# Editing a minibinder against a RimI-like acetylase

The binder covered a mixed surface on a RimI-like ribosomal protein S18 acetylase from Sinobaca: a helical face bearing methionine, aromatic and basic side chains, and an adjoining groove lined by strands and loops.

Target sequence: MNIRKMTEADIPKVQETAESSWREAYEGLIEKDAQDRFLEYAYSSQMLKMRLKRSVFFVAEEEDVVSGFINVTYPNGDRESVLAALYVRPEYQRMGTGEALFRACFDVLEEADVLTLNVEAENEKGTAFYKKHGFVEVERMEETIGEDTFQSILMKKSFLS

Starting binder: MTEEDAEIILGLIMRSKSKKFAERAEKLLKKLRKAKTKEEKEKVFDEIEEVAMEFIREYLARN

The predicted pose of the binder on its target:
């Protein structure tokens, strides 16, 4: 497993990993057509090029496969960052990939006071992972994607002492 | 960012269910089409990227 910064050359493999991970995470929760539209909005080549310019991606590489990726925003003027995505392909889960990706972001987050994220409430593996890493639940809200409604959790990790 | 890429991104946001972001994207598309110099276009590209990142943070970010 090799953790490194993403480049534009990685876009096709990141798109494959996003699709694989997203479909597994939201099977039975979000209609497939709505998943397709979300993947286009968030992971089209145009959006990924812009996200690479305005934020930081790391990829986990296993031979010829991007086994996972993480995206974080740079700390803003209020010293807040967002963990915008953390996805690991189903076949590579439980191998420490998510933790390795998260740890790769610590230098980018050095100037952050707060890191936030949203995670689907029924995603028990995800919520357990974030709690292990010092995130706490702040708020629950109903979200709608397409015609599907589900509960989402806003979680926050504070670096202030 | 190319002008074509910028219009594709704005089109995606304009077709979203968020009226807030769709209206902002439409205004930026008009501004982009009125820009005549490279410097003017680059300023609009920066605005587009900021709105798109806000859209991702508030609407698309998921884990």
């Amino acid at each position: 497993m090799n953790i490194r910064k993403m480049t534009e050359a990685d876009i096709p493999k990141v798109q494959e990993t996003a699709e694989s991970s997203w479909r597994e995470a939201y099977e039975g929760l979000i209609e497939k057509d709505a998943q397709d539209r979300f993947l286009e909005y968030a992971y089209s080549s145009q959006m990924l090029k812009m996200r690479l310019k305005r934020s930081v991606f790391f990829v986990a590489e296993e031979e010829d496969v991007v086994s996972g990726f993480i995206n974080v925003t740079y700390p803003n003027g209020d010293r807040e960052s967002v963990l915008a995505a953390l996805y690991v392909r189903p076949e590579y889960q439980r191998m420490g990939t998510g933790e390795a990706l998260f740890r790769a972001c610590f230098d980018v987050l050095e100037e952050a006071d707060v890191l936030t994220l949203n995670v689907e409430a029924e995603n028990e593996k995800g919520t357990a992972f974030y709690k292990k890493h010092g995130f706490v639940e702040v708020e629950r809200m109903e979200e709608t994607i397409g015609e599907d409604t589900f509960q989402s959790i806003l979680m926050k990790k504070s670096f202030l002492s | 960012m190319t002008e074509e890429d910028a219009e594709i991104i704005l089109g995606l946001i304009m077709r979203s269910k968020s009226k807030k972001f769709a209206e902002r994207a439409e205004k930026l598309l008009k501004k982009l089409r009125k820009a005549k110099t490279k410097e003017e276009k680059e300023k609009v590209f920066d605005e587009i990227e900021e709105v798109a990142m806000e859209f991702i943070r508030e609407y698309l970010a998921r884990n």

The starting binder laid its first and third helices against the helical face and extended its C-terminal tail into the groove. Each trial edited the best binder so far, called the parent. All structures here were computed, and every verdict rests on predicted interface scores rather than measured affinities.

## Trial 1: Arg15→Val and Glu49→Met

Arg15→Val in helix 1 and Glu49→Met in helix 3 together ranked worse than the parent. Val15 gained contact and a backbone hydrogen bond with target Tyr41. However, Glu49 had formed salt bridges with target Lys53 and Arg54, whereas neutral methionine merely rested against Arg54. Lost charge pairing may have outweighed the gain.

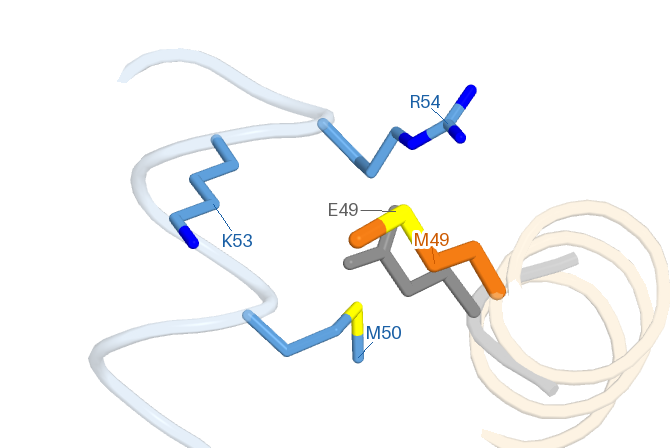
Glu49→Met near target Met50, Lys53 and Arg54, with the old side chain gray, the new one orange and target residues blue. Only one of the repeated predictions is pictured each time, with dashes for its possible hydrogen bonds; the description keeps to bonds found in a majority of the models.

## Trial 2: Lys17→Glu

Lys17→Glu, in the loop after helix 1, was predicted to improve binding and was carried forward. Glutamate preserved the hydrogen bond to the backbone of target Gly146 and added a salt bridge with target Arg37. An acid plausibly suited that positive neighbor better than lysine had, although the bridge came and went in later models.

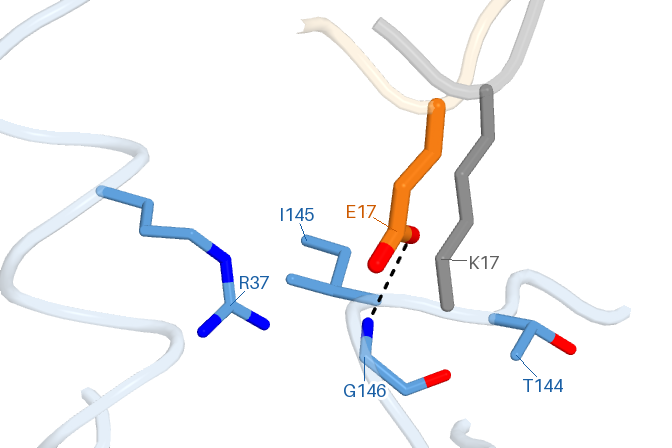
Lys17→Glu near target Arg37, Ile145 and Gly146.

## Trial 3: Leu12→Met and Glu49→Asp

Leu12→Met in helix 1, paired with Glu49→Asp, was superior by the score, and both edits entered the parent. Leu12 had touched target Glu40 and Tyr41; flexible Met12 reached Gln46, Met47 and Met50 and made a backbone hydrogen bond with Tyr41. The shorter Asp49 retained the salt bridge to target Arg54 but lost the one to Lys53. Binder Phe55 also settled against target Tyr41 and Met47. Neither edit could be credited alone.

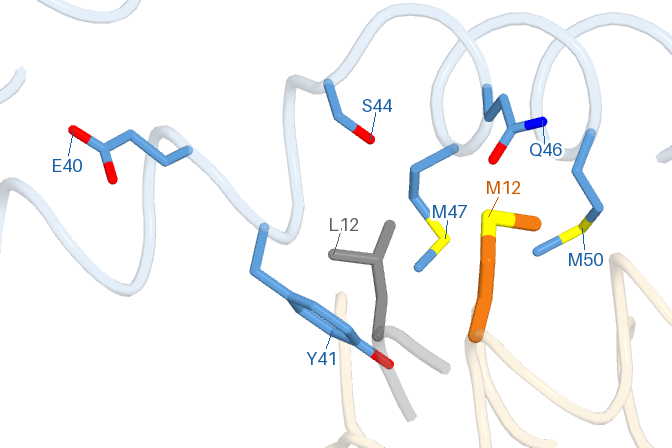
Leu12→Met near target Tyr41, Gln46, Met47 and Met50.

## Trial 4: Ile13→Glu

Ile13→Glu in helix 1 was predicted to be harmful. Both side chains only grazed target Tyr41, so direct contacts explained little, though binder Met12 lost touch with target Met50.

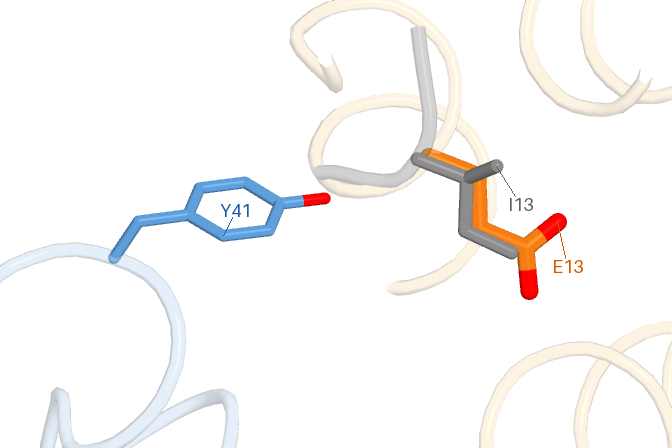
Ile13→Glu near target Tyr41.

## Trial 5: Met12→Leu and Ala52→Gly

Combining Met12→Leu with Ala52→Gly in helix 3 ranked far worse. Leu12 touched target Glu40 in place of methionine's broader contacts, and binder Phe55 left target Tyr41. Residue 52 hardly met the target in either form, but glycine may have weakened the helix.

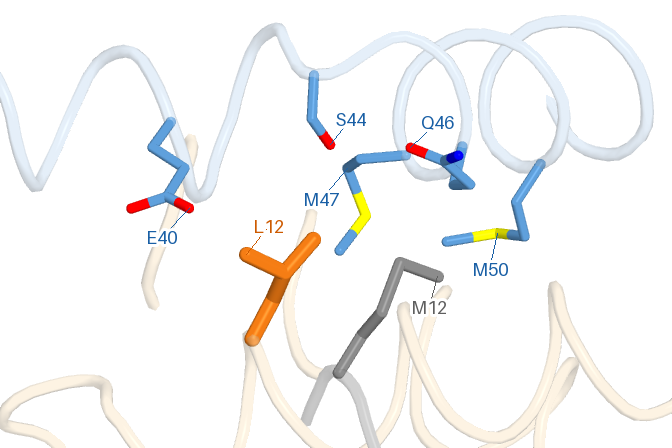
Met12→Leu near target Glu40, Gln46, Met47 and Met50.

## Trial 6: Asp49→Gln

Asp49→Gln was predicted to impair binding severely. Glutamine still lay against target Arg54 but could not form a salt bridge, and binder Met12 lost its backbone hydrogen bond with target Tyr41. This single edit suggested that negative charge at position 49 helped hold the helices in place.

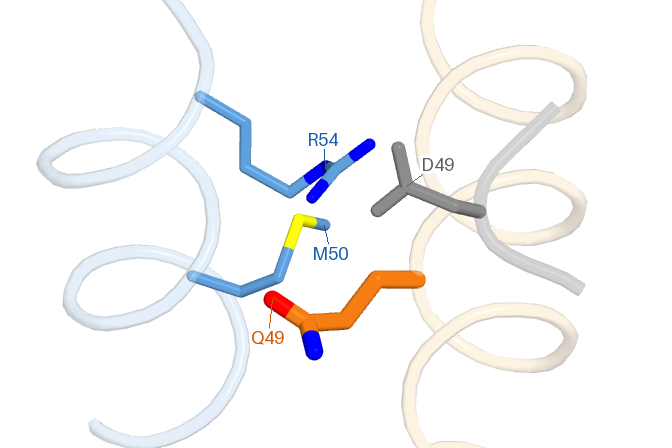
Asp49→Gln near target Met50 and Arg54.

## Trial 7: Arg57→Lys and Arg62→Pro

Arg57→Lys in helix 3 and Arg62→Pro in the tail proved far inferior by the score. Lys57 stayed beside target Thr73 and Val82 but lacked arginine's hydrogen bonds to Thr73 and the Glu80 backbone. Pro62 touched only target Tyr26, giving up Arg62's packing in the groove, its salt bridge with Glu143 and its backbone hydrogen bonds with Ala84 and Tyr87. Proline has no backbone NH to donate, which may have contributed to the accompanying shift in pose.

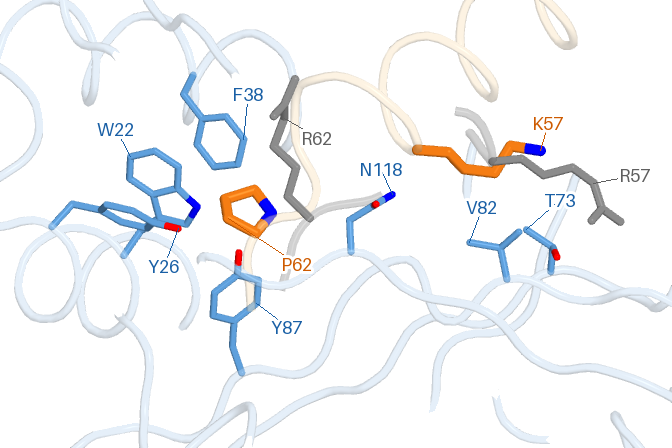
Arg57→Lys and Arg62→Pro near target Trp22, Tyr26, Thr73 and Val82.

## Trial 8: Ile8→Val and Ile9→Leu

Ile8→Val and Ile9→Leu in helix 1 were predicted to be harmless but no better, so the parent stood. Residue 8 still only skimmed target Gln46, and residue 9 still leaned on target Met50. These conservative swaps preserved the greasy character of both positions.

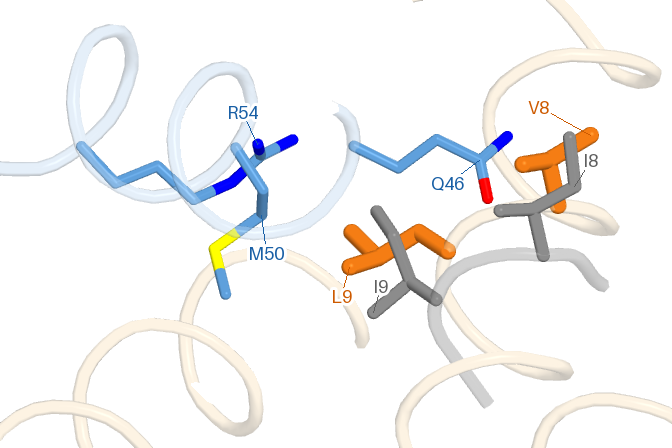
Ile8→Val and Ile9→Leu near target Gln46, Met50 and Arg54.

## Trial 9: Arg15→Lys and Arg62→Phe

Arg15→Lys with Arg62→Phe was predicted to stabilize the complex, and both were carried forward. Residue 15 remained marginal to target Tyr41. Phe62 gave up the salt bridge with target Glu143 and the contact with Phe38, but nestled among Trp22, Tyr26, Ile30, Glu120, Ile145 and Phe150 while keeping the backbone hydrogen bonds. A ring filling this largely aromatic pocket was the likelier cause, though it was not tested alone.

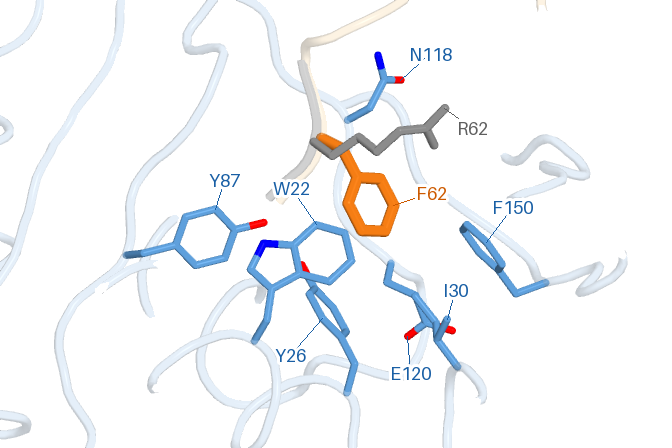
Arg62→Phe near target Trp22, Tyr26, Ile30 and Phe150.

## Trial 10: Met12→Leu and Asn63→Gln

Met12→Leu and the C-terminal Asn63→Gln ranked worse together. This time leucine reproduced methionine's contacts. Gln63 kept much of asparagine's network but lost side-chain hydrogen bonds to the backbones of target Leu86 and Asn118. Its extra methylene probably displaced the amide from those partners.

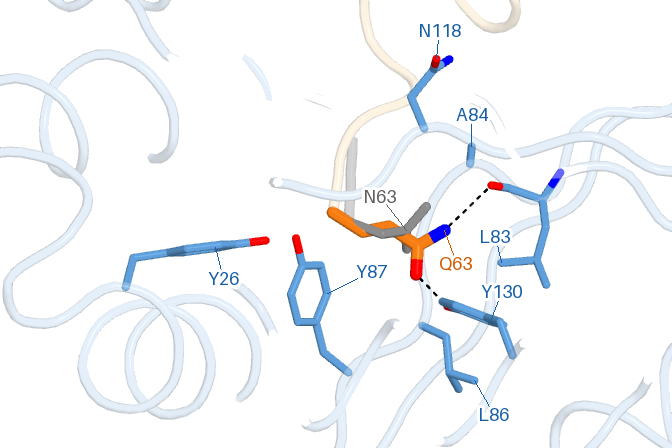
Asn63→Gln near target Leu83, Leu86, Asn118 and Tyr130.

## Trial 11: Glu17→Asp and Ala52→Gln

Glu17→Asp plus Ala52→Gln was predicted to be very harmful. The shorter Asp17 no longer hydrogen-bonded to the backbone of target Gly146. Gln52, like alanine, only brushed target Met50 and Arg54, yet binder Met53 and Phe55 lost contacts, suggesting that helix 3 sat differently.

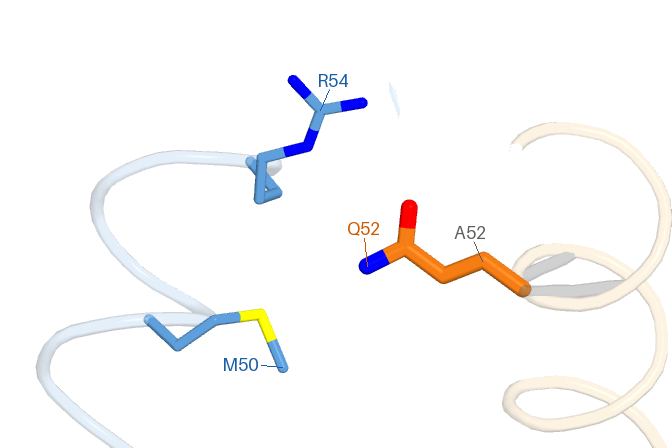
Ala52→Gln near target Met50 and Arg54, with the old binder laid onto the new pose.

## Trial 12: Tyr59→Met and Phe62→Gly

Tyr59→Met in helix 3 and Phe62→Gly were predicted to destabilize the complex greatly. Tyr59 had rested on target Tyr41, whereas methionine found no lasting partner. Gly62 kept the backbone hydrogen bonds but vacated the aromatic pocket. Those bonds apparently could not compensate for losing both rings.

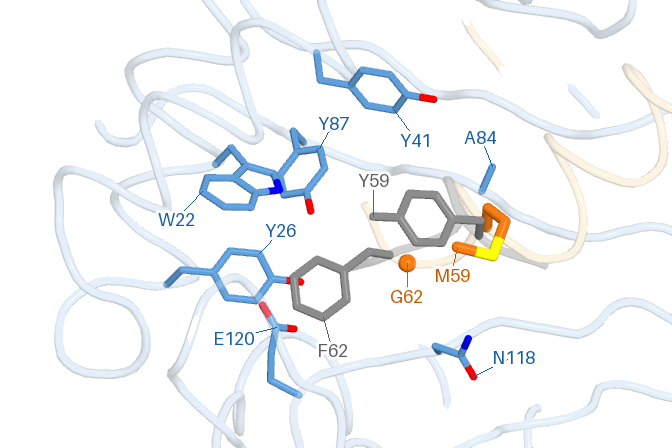
Tyr59→Met and Phe62→Gly near target Trp22, Tyr26, Tyr41 and Ala84.

## Trial 13: Ala52→Val

Ala52→Val alone ranked far below the parent. Valine pressed against target Met50 and Arg54, which alanine had only grazed, but binder Ile56 lost target Met50 and Arg51. The branched side chain may have wedged the surfaces apart, so added contact at one position cost contact at another.

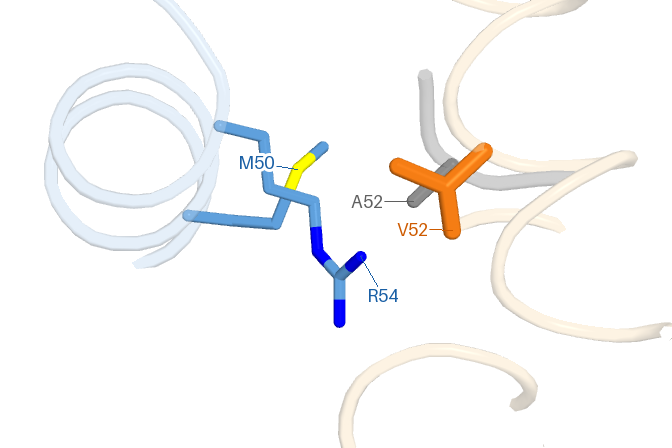
Ala52→Val near target Met50 and Arg54.

## Trial 14: Met12→Leu and Asp49→Met

Met12→Leu with Asp49→Met was greatly inferior by the score. The pose shifted, and Leu12 lay against target Glu40 and Tyr41 instead of Gln46 and Met47. Met49 touched target Met50 and Arg54 without a salt bridge, again suggesting that packing could not replace the charge.

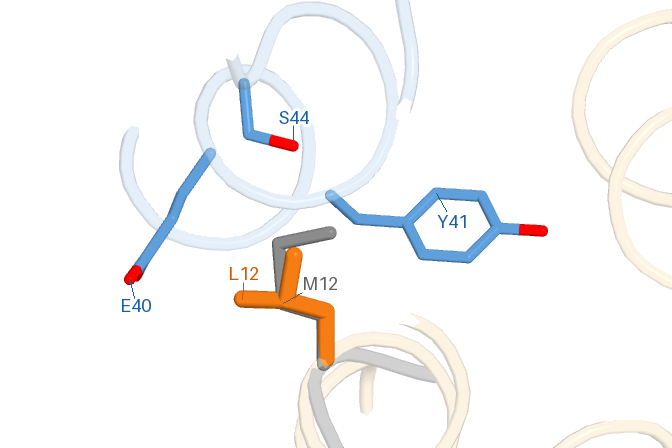
Met12→Leu near target Glu40, Tyr41 and Ser44, with the old binder laid onto the new pose.

## Trial 15: Ala52→Leu and Asn63→Ile

Ala52→Leu and Asn63→Ile were predicted to impair binding sharply. Leu52 met target Met50 and Arg54, while binder Ile56 again lost Met50. Ile63, lacking an amide, held no persistent contact, and the terminal hydrogen-bond network vanished. Either change could have been costly.

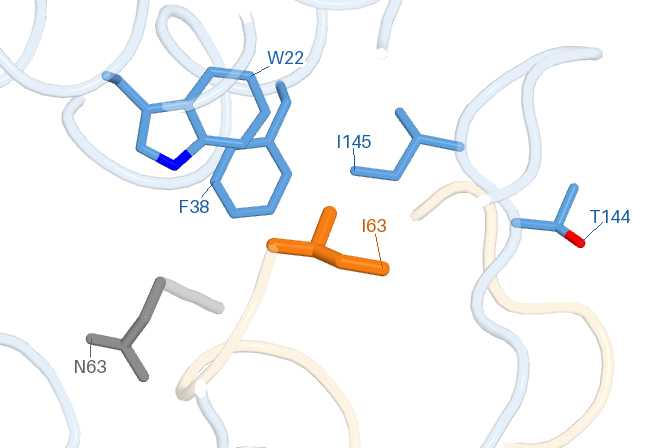
Asn63→Ile with target Trp22, Phe38, Thr144 and Ile145, the old binder laid onto the new pose.

## Trial 16: Phe55→Tyr and Ala61→Asp

Phe55→Tyr in helix 3 and Ala61→Asp in the tail ranked far worse, and the complex could not be modelled reliably. In the parent, Phe55 had touched target Tyr41 and Met47, and Ala61 had touched target Ala84. Polar groups may have suited these nonpolar contacts poorly, but the new contacts were unknown.

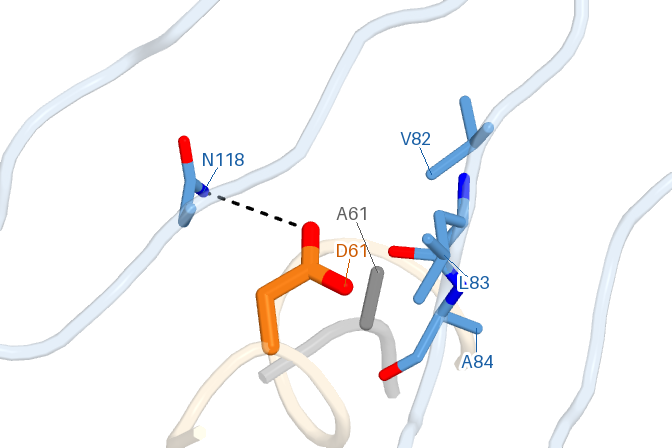
Ala61→Asp near target Val82, Leu83, Ala84 and Asn118.

## Trial 17: Leu60→Val

Leu60→Val in helix 3 was predicted to be strongly harmful. Leucine had spanned target Tyr41, Ala42, Met47 and Arg51; valine reached only Arg51, and binder Phe55 lost target Met47. The shorter side chain probably left this hydrophobic hollow underfilled.

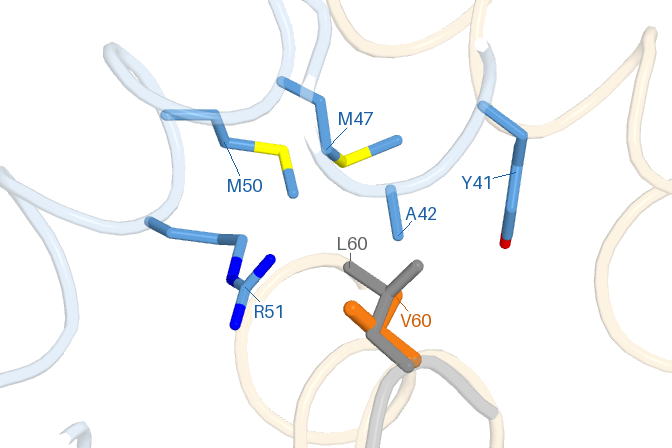
Leu60→Val near target Tyr41, Ala42, Met47 and Arg51.

## What this target wants from a binder

The best design emerged from trial 9, carrying Leu12→Met, Arg15→Lys, Lys17→Glu, Glu49→Asp and Arg62→Phe. It ranked far better than the start, with a confidently predicted interface.

Final binder: MTEEDAEIILGMIMKSESKKFAERAEKLLKKLRKAKTKEEKEKVFDEIDEVAMEFIREYLAFN

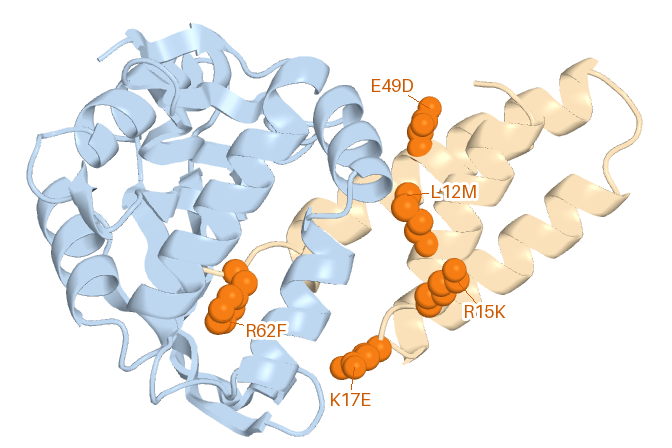
The final complex, with the target pale blue, the binder pale orange and side chains that differ from the start as orange spheres.

In the groove, the predictions favored an aromatic ring at binder position 62, beside target Trp22, Tyr26 and Phe150, and asparagine at 63 to hydrogen-bond with the target backbone. On the helical face, they favored leucine at 60 within a hydrophobic cluster of binder Met12, Phe55, Ile56 and Tyr59, covering target Tyr41, Met47 and Met50. They also favored an acid at 49 facing target Arg54, glutamate at 17 near target Arg37, and alanine at 52.

The clearest predicted penalties came from neutralizing position 49, enlarging 52 to valine or shortening 60. Paired edits also argued, less directly, against glycine or proline at 62, replacing Asn63, and adding polarity at 55 and 61.